Designing an antibody against a Mesorhizobium substrate-binding protein

The target is the substrate-binding protein of an ABC transporter from an unclassified Mesorhizobium, or possibly one domain of it. The binder is an antibody Fv, numbered sequentially along each chain.

Target sequence: MRLVQETAAAIAQIRAQFSGRADQPLAVVSMFDDRHVRVYGKGSLFQDVLDRLSLTNAWTAPTDSWGFSMLGIEELVAIGEARVISLDPIPPHVKIRIDQSSLWANLPCVKAGNVRTIPPVWPFGGLAAATRFATFLARA

Starting antibody: VH: QVKLVQSGAEVKKPGASVKVSCKASGYTFEKAFFAWVRQAPGQGLEWIGEIIYHYDFINYAQKFQGRATMTADTSTSTVYMELSSLRSEDTAVYYCARKEVGQYSPEVWGQGTTVTVSS VL: DIQMTQSPSSLSASVGDRVTITCQASQDISVFVNWYQQKPGKAPKLLIYYANKLTSGVPSRFSGSGSGTDYTFTISSLQPEDIATYYCQQKYSLERTFGGGTKVEIK

Folding the sequences together gives this model.
Amino acid sequence: MRLVQETAAAIAQIRAQFSGRADQPLAVVSMFDDRHVRVYGKGSLFQDVLDRLSLTNAWTAPTDSWGFSMLGIEELVAIGEARVISLDPIPPHVKIRIDQSSLWANLPCVKAGNVRTIPPVWPFGGLAAATRFATFLARA
Amino acid sequence: QVKLVQSGAEVKKPGASVKVSCKASGYTFEKAFFAWVRQAPGQGLEWIGEIIYHYDFINYAQKFQGRATMTADTSTSTVYMELSSLRSEDTAVYYCARKEVGQYSPEVWGQGTTVTVSS
Amino acid sequence: DIQMTQSPSSLSASVGDRVTITCQASQDISVFVNWYQQKPGKAPKLLIYYANKLTSGVPSRFSGSGSGTDYTFTISSLQPEDIATYYCQQKYSLERTFGGGTKVEIK
Repeated sequence: MRLVQETAAAIAQIRAQFSGRADQPLAVVSMFDDRHVRVYGKGSLFQDVLDRLSLTNAWTAPTDSWGFSMLGIEELVAIGEARVISLDPIPPHVKIRIDQSSLWANLPCVKAGNVRTIPPVWPFGGLAAATRFATFLARA
Repeated sequence: QVKLVQSGAEVKKPGASVKVSCKASGYTFEKAFFAWVRQAPGQGLEWIGEIIYHYDFINYAQKFQGRATMTADTSTSTVYMELSSLRSEDTAVYYCARKEVGQYSPEVWGQGTTVTVSS
Repeated sequence: DIQMTQSPSSLSASVGDRVTITCQASQDISVFVNWYQQKPGKAPKLLIYYANKLTSGVPSRFSGSGSGTDYTFTISSLQPEDIATYYCQQKYSLERTFGGGTKVEIK
């Protein structure tokens, strides 16, 4: 109970750093190769943090019991020009192939310049990962 | 529930073009993949291409590049596939298929359109 | 494009038999594999996506497995209504490709 309360307090403090900023929907993703992506939604740690920060997840489609969907990267067209938060690490050879990918380059969110990478956050890392994610998101 | 209704059978001469339609009904026609697949008599399935509605994201099989043209009409919730310079080998049943974005979205197929190319 | 070599092209089995169909991709396709069932005169029906995930409403006797280049589709106990032609499809590349199909019949 004490650790939960400390985490909630830390996230509430971070939430103040978003005060007054326009709410633009965002999606949280991990990339395993240049062809498919993990997208986090309902049931994920990232969704819980977004809710506590009063931010909107652009990915509203159903997810697995693990809180994510594994998809071809072309399915990101569904979020339009929303912000994308990409979790590191991305393997170096994957970064190279993504940089060369016309499929990736033609995604609306990519063309709008709305993709940002943040340092690694383990999706199942519990309360410490939640605070870490919120901190990185505020600085992104 | 989404249903796909395709245009009726067509008979064409070699060298002509055919345009097959696929009308989606039952739900908002948005953010979906529409694929075209054909099947010659007694043969397997052959993927022609796909279009993502609203985004002009179109991919063709190399075999059909330059002959197939896929379009969509938002106002009528209809996608089209046009195949030009028809040959007898293009005789087939042409299917459209729709999948919404997302892991759990159902995939829906039209009833098929028979295209016969003969002199 | 990525070729999908499907085996066998046809098979006959008895009701209750375990049926196995394989597809080999010409390159690693990272589980981007669908399995379709097609009955005569009908459009194909998606049974399995991402190599091993069952579409809603599909009976649990259908399953899929595999990784890399090698993928397997299994009917654990063949039923009369399973008479159909089955196709694998890779979705790893934007140019999707189907396997040649497997016609399944009852002895």

The site on the target includes helical residues Glu74, Glu75, Val77, Ala78 and Leu103, strand residues His36 and Met70, and loop residues Arg35, Trp59 and Pro62. Every structure and binding effect described here is computed, not measured. Each round is compared with the current lead, the best design so far.

1. Light-chain Leu94, in CDR-L3, rests against target Leu103, so what does Leu94Met do? The substitution is predicted to be tolerated, with no real gain, and the starting design remains the current lead. Methionine lies against target Arg35 and Glu74 instead, apparently trading one contact surface for a comparable one.

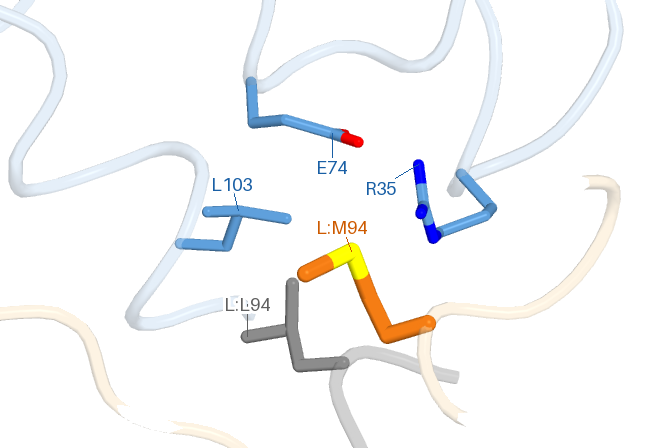
Light-chain Leu94Met near target Arg35, Glu74 and Leu103, with the old side chain gray, the new one orange and target residues blue. In every panel, a dashed line is a polar contact in that particular model; the description keeps to bonds found in a majority of the models.

2. What if light-chain Leu94Tyr is paired with Phe32Leu, which replaces a CDR-L1 ring touching target His36, Leu71 and Gly72? The design underperforms badly in silico and is discarded. No reliable binding arrangement emerges, so the contacts offer no explanation, and either substitution could be responsible.

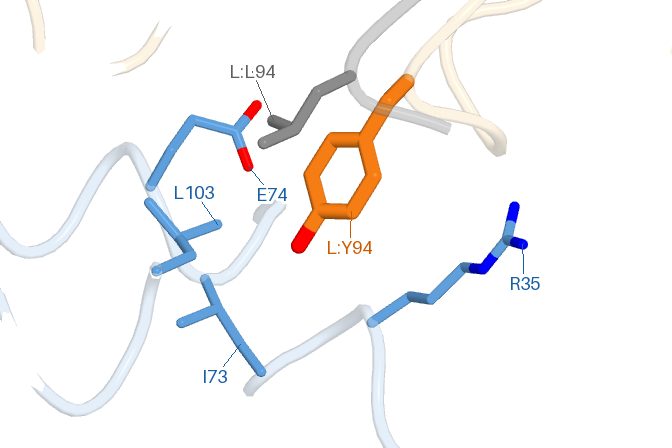
Light-chain Leu94Tyr with target Arg35, Ile73, Glu74 and Leu103.

3. Heavy-chain Val101, in CDR-H3, sits against target Trp59, Glu75 and Ala78. How does Val101Ser fare? Predicted affinity decreases, so valine stays. Serine only grazes Ala78, and heavy-chain Gly102 loses its backbone hydrogen bond to Glu75. Heavy-chain Gln103 finds new hydrogen bonds, but these seemingly cannot make up for valine's nonpolar bulk.

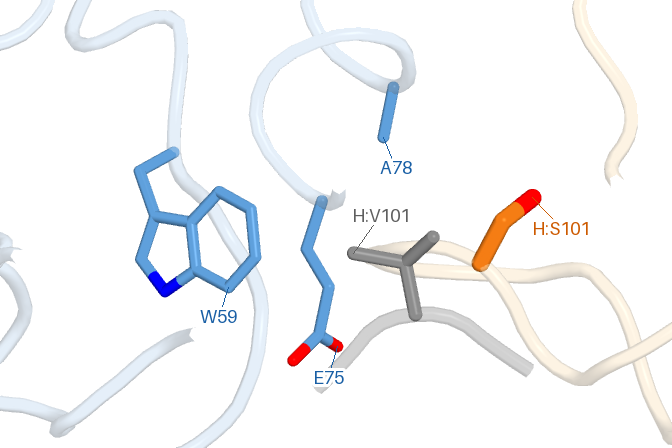
Heavy-chain Val101Ser with target Trp59, Glu75 and Ala78.

4. Light-chain Ala51 has no stable contact with the target, while light-chain Ser93 just brushes target Arg35. What comes of Ala51Thr with Ser93Asp? The modelled interface improves, and this design becomes the current lead. Asp93 forms a salt bridge with Arg35, while Thr51 makes no lasting contact. The charge pairing is the likelier cause, although neither substitution is tested alone.

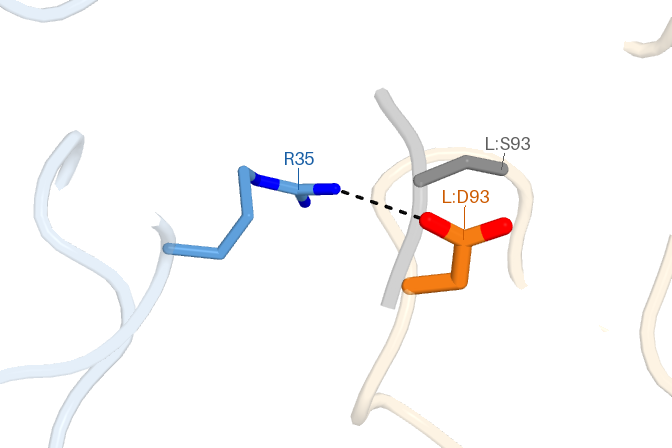
Light-chain Ser93Asp with target Arg35.

5. In the current lead, heavy-chain Tyr104 lightly touches target Pro62 and Ser69, and light-chain Leu94 meets target Arg35 and Leu103. What happens with Tyr104Arg and Leu94Phe? The pair is predicted to be severely damaging and is dropped. Arginine only skims Pro62, and phenylalanine keeps Arg35 but loses Leu103. A rigid ring may fit poorly there, though the arginine could share the blame.

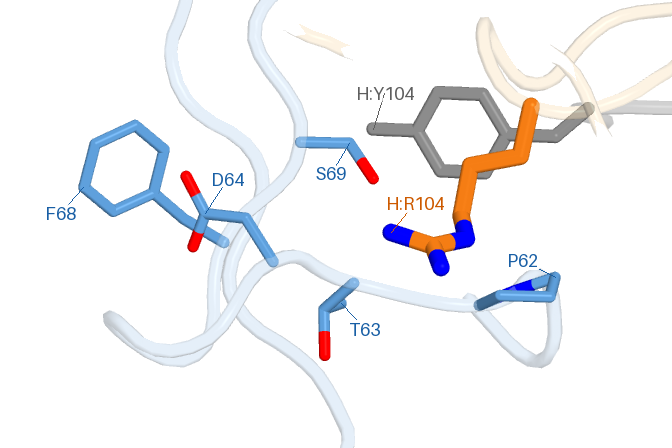
Heavy-chain Tyr104Arg with target Pro62, Thr63, Asp64, Phe68 and Ser69.

6. Heavy-chain Phe57, in CDR-H2, lies on target Val77 and Leu103. What is the effect of Phe57Leu? Predicted affinity is essentially unchanged, and the current lead keeps phenylalanine. Leucine makes only light contact with target Glu74, Val77 and Leu103, which suggests that a smaller hydrophobic side chain suffices here.

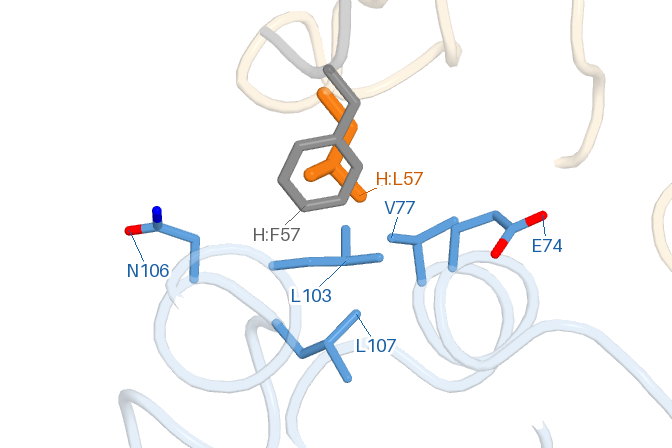
Heavy-chain Phe57Leu with target Glu74, Val77, Leu103, Asn106 and Leu107.

7. In the same loop, heavy-chain Ile52 grazes target Glu74 and Val77, and heavy-chain Tyr55 covers Val77 and Pro108. How do Ile52Gln and Tyr55Lys perform together? They underperform sharply in silico and are not kept. The model cannot place the antibody with confidence. Polar and charged side chains plausibly suit this hydrophobic patch poorly, but their separate effects are unknown.

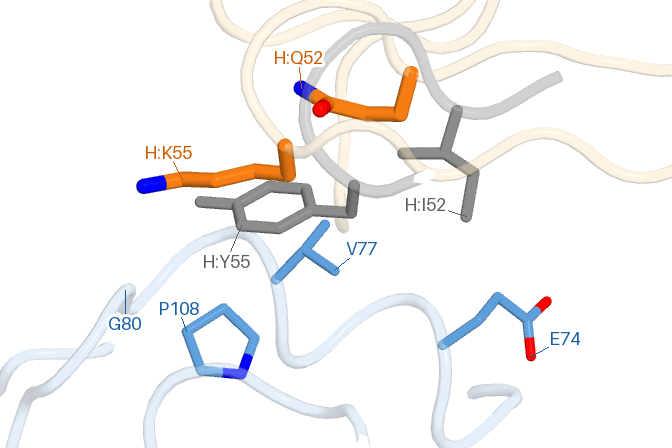
Heavy-chain Tyr55Lys and Ile52Gln with target Glu74, Val77, Gly80 and Pro108.

8. What does heavy-chain Phe33His do to a CDR-H1 position that leans on target Glu74 and Glu75? It is predicted to be tolerated, without displacing the current lead. Histidine makes only a glancing contact with Glu75, while light-chain Tyr50 gains a hydrogen bond to the backbone of target Leu71. The loss and gain may roughly cancel.

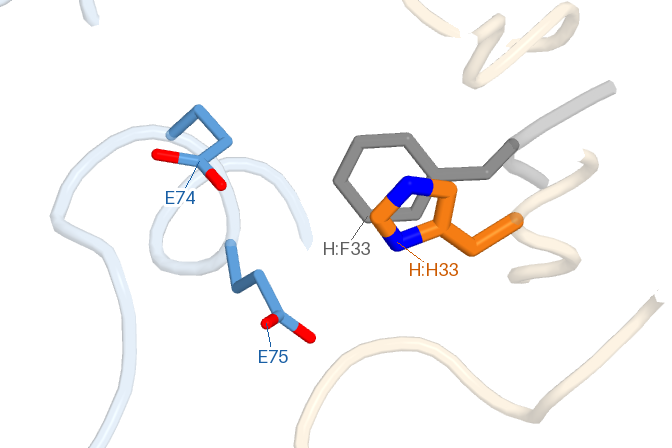
Heavy-chain Phe33His with target Glu74 and Glu75.

9. Heavy-chain Lys99 forms a salt bridge with target Glu75, and light-chain Tyr92 hydrogen-bonds to target Asp33 and, through its backbone, to His36, which it also rests on. Where do Lys99Ala and Tyr92His take the design? The modelled interface deteriorates, so both original residues stay. Alanine makes no stable contact, and histidine holds His36 and adds a backbone bond to Arg35 but gives up Asp33. Light-chain Tyr50 now hydrogen-bonds to Glu75. The missing salt bridge is a likely cost, though it is not isolated.

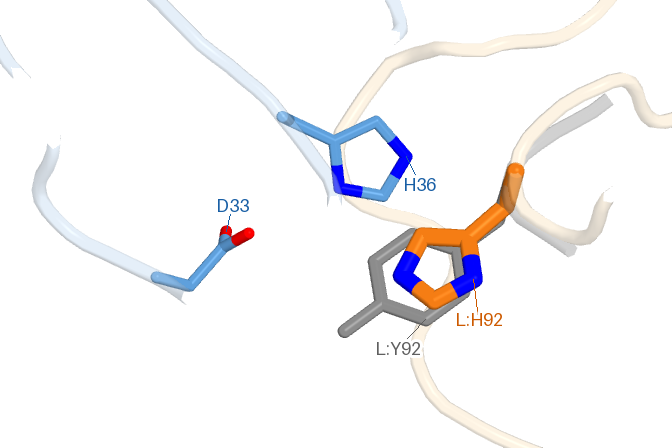
Light-chain Tyr92His with target Asp33 and His36.

10. What if heavy-chain Tyr104Arg, at the edge of target Pro62 and Ser69, comes with light-chain Leu94Ile, beside target Arg35 and Leu103? Predicted affinity decreases, and neither is kept. Arginine finds no steady partner, isoleucine lies on target Glu74 instead, and heavy-chain Gly102 loses its bond to Glu75. The drop is smaller than in round 5, suggesting that phenylalanine suits position 94 less than isoleucine does.

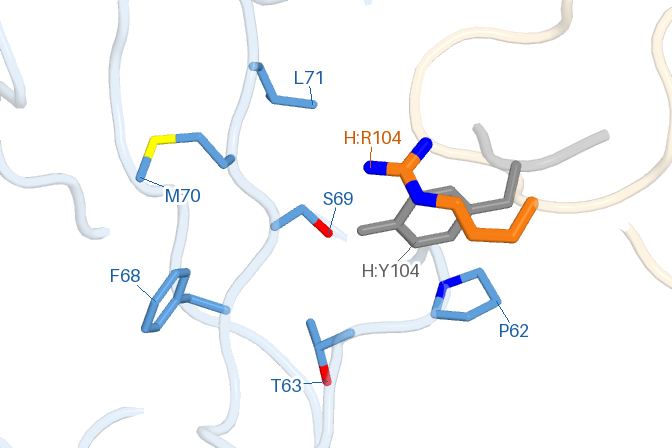
Heavy-chain Tyr104Arg with target Pro62, Thr63, Phe68, Ser69, Met70 and Leu71.

11. Heavy-chain Ile52 makes only faint contact with target Glu74 and Val77, so what follows from Ile52Tyr? This design outperforms the current lead in silico and replaces it. Tyrosine settles onto target Val77 and Ala78, and light-chain Lys91 gains a backbone hydrogen bond to target His36. The larger ring probably covers nonpolar helix surface that isoleucine hardly reaches.

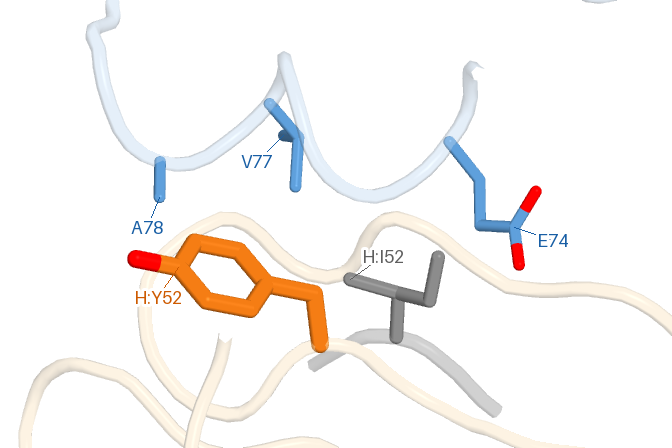
Heavy-chain Ile52Tyr with target Glu74, Val77 and Ala78.

12. With light-chain Leu94 now against target Glu74 and Leu103, what does Leu94Met do in this background? It is predicted to be advantageous and joins the current lead. Methionine touches the same two residues, so the contacts do not explain the gain. Since the same substitution is neutral in round 1, its value appears to depend on the substitutions adopted in between.

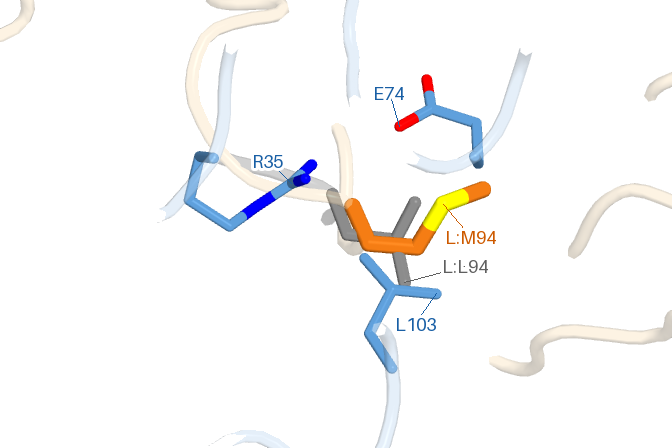
Light-chain Leu94Met with target Arg35, Glu74 and Leu103.

13. Light-chain Phe32 now nestles against target Phe32, His36 and Met70. How does Phe32Asn compare? Predicted affinity decreases steeply, and the ring is retained. Asparagine hydrogen-bonds to His36 but leaves the other two residues. Light-chain Tyr50 also loses target Met70, and light-chain Asp93 loses its salt bridge to Arg35. The ring therefore seems to support neighbouring contacts as well as its own.

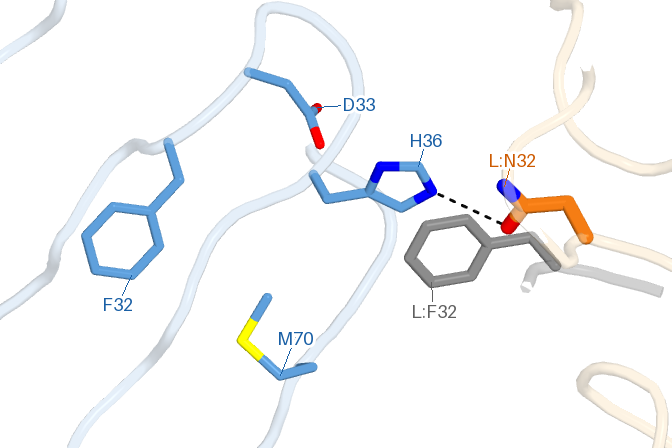
Light-chain Phe32Asn with target Phe32, Asp33, His36 and Met70.

14. Heavy-chain Tyr52 covers target Val77 and Ala78. What changes when Tyr52Phe removes its hydroxyl? The modelled interface is about as good as before, and the current lead keeps tyrosine. Phenylalanine covers the same pair, implying that the ring supplies the benefit seen in round 11.

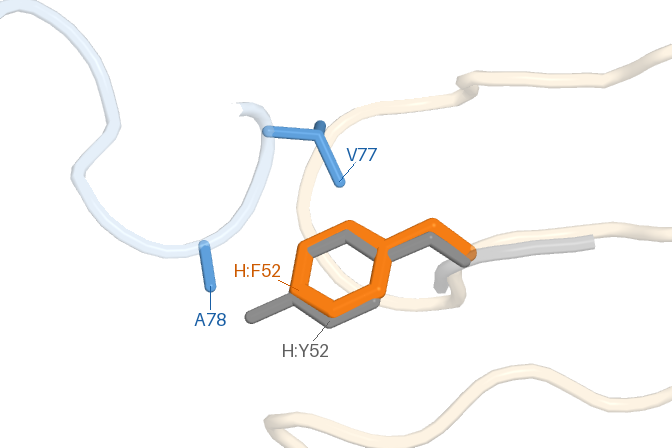
Heavy-chain Tyr52Phe with target Val77 and Ala78.

15. Heavy-chain Tyr52 and Tyr55 both touch target Val77, with the first also on Ala78 and the second on Pro108. What do Tyr52Ile and Tyr55Leu bring? The pair underperforms in silico and is set aside. The antibody shifts: isoleucine meets target Glu74, and leucine reaches Glu74, Val77, Leu103, Asn106 and Leu107. Leucine's broader reach does not rescue the design, and undoing round 11 could account for the decline.

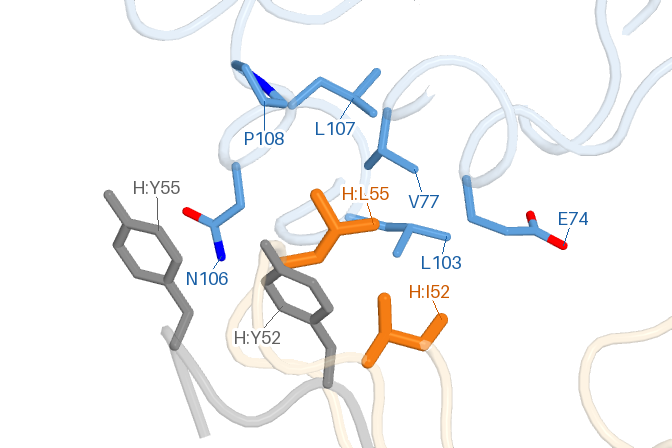
Heavy-chain Tyr55Leu and Tyr52Ile with target Glu74, Val77, Leu103, Asn106, Leu107 and Pro108, the old binder overlaid on the new pose.

16. Heavy-chain Phe33 lies across target Glu74, Glu75 and Val77. What does a positive charge do here, through Phe33Arg? The substitution is predicted to be highly damaging and is rejected. Arginine merely brushes the glutamates and forms no salt bridge. They already pair with light-chain Arg96 and heavy-chain Lys99, so another charge may add little. Given histidine's neutral result, a compact ring probably fits better.

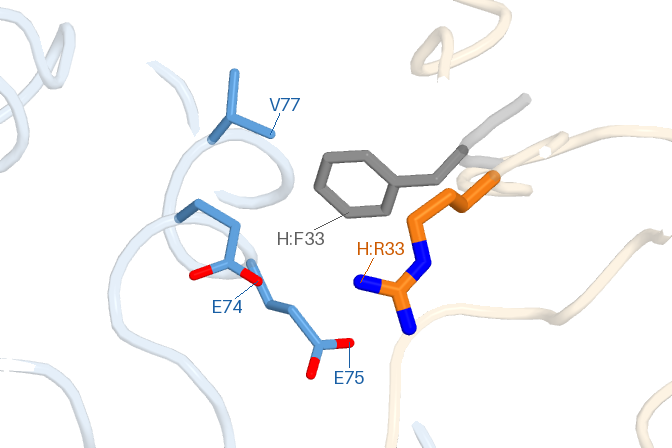
Heavy-chain Phe33Arg with target Glu74, Glu75 and Val77.

17. Heavy-chain Asp56, in CDR-H2, has no lasting contact with the target. Does Asp56Ser matter? Predicted affinity stays about level, and the current lead stands. Serine also makes no stable contact, which probably explains the lack of effect.

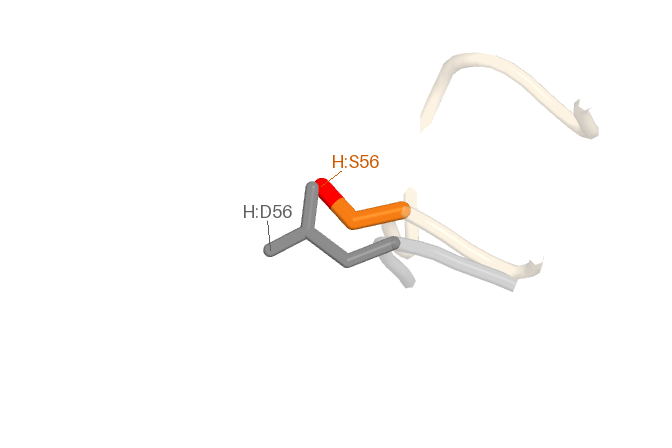
Heavy-chain Asp56Ser, with no target residue near enough to be drawn.

The best design overall comes from round 12 and carries heavy-chain Ile52Tyr with light-chain Ala51Thr, Ser93Asp and Leu94Met. It outperforms the starting antibody by a wide margin in silico, and its interface is modelled with confidence.

Final antibody: VH: QVKLVQSGAEVKKPGASVKVSCKASGYTFEKAFFAWVRQAPGQGLEWIGEIYYHYDFINYAQKFQGRATMTADTSTSTVYMELSSLRSEDTAVYYCARKEVGQYSPEVWGQGTTVTVSS VL: DIQMTQSPSSLSASVGDRVTITCQASQDISVFVNWYQQKPGKAPKLLIYYTNKLTSGVPSRFSGSGSGTDYTFTISSLQPEDIATYYCQQKYDMERTFGGGTKVEIK

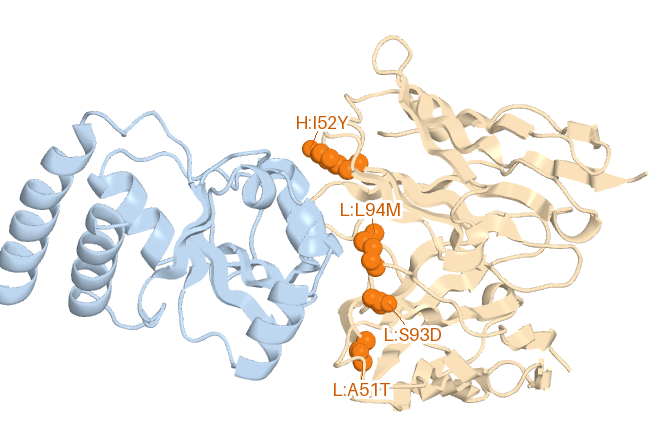
The whole final complex, with the target pale blue, the binder pale orange and side chains that differ from the start as orange spheres.

For this target, the predictions favor nonpolar cover surrounding well-placed charge pairs. Target Val77 and Ala78 suit an aromatic ring at heavy-chain 52, either tyrosine or phenylalanine. Heavy-chain Tyr55 and phenylalanine or leucine at heavy-chain 57 extend that cover toward Pro108 and Leu103. The models also prefer phenylalanine or histidine at heavy-chain 33, valine at heavy-chain 101 against target Trp59, and phenylalanine at light-chain 32 against target His36 and Met70. Light-chain 94 favors methionine once the other adopted substitutions are present.

The favored design pairs light-chain Asp93 with target Arg35, light-chain Arg96 with target Glu74, and heavy-chain Lys99 with target Glu75, though none of these pairs is tested alone. The predictions argue against serine at heavy-chain 101, asparagine at light-chain 32 and arginine at heavy-chain 33. Less certainly, because these appear only in combinations, they discourage polar side chains at heavy-chain 52 and 55, arginine at heavy-chain 104 and aromatic rings at light-chain 94.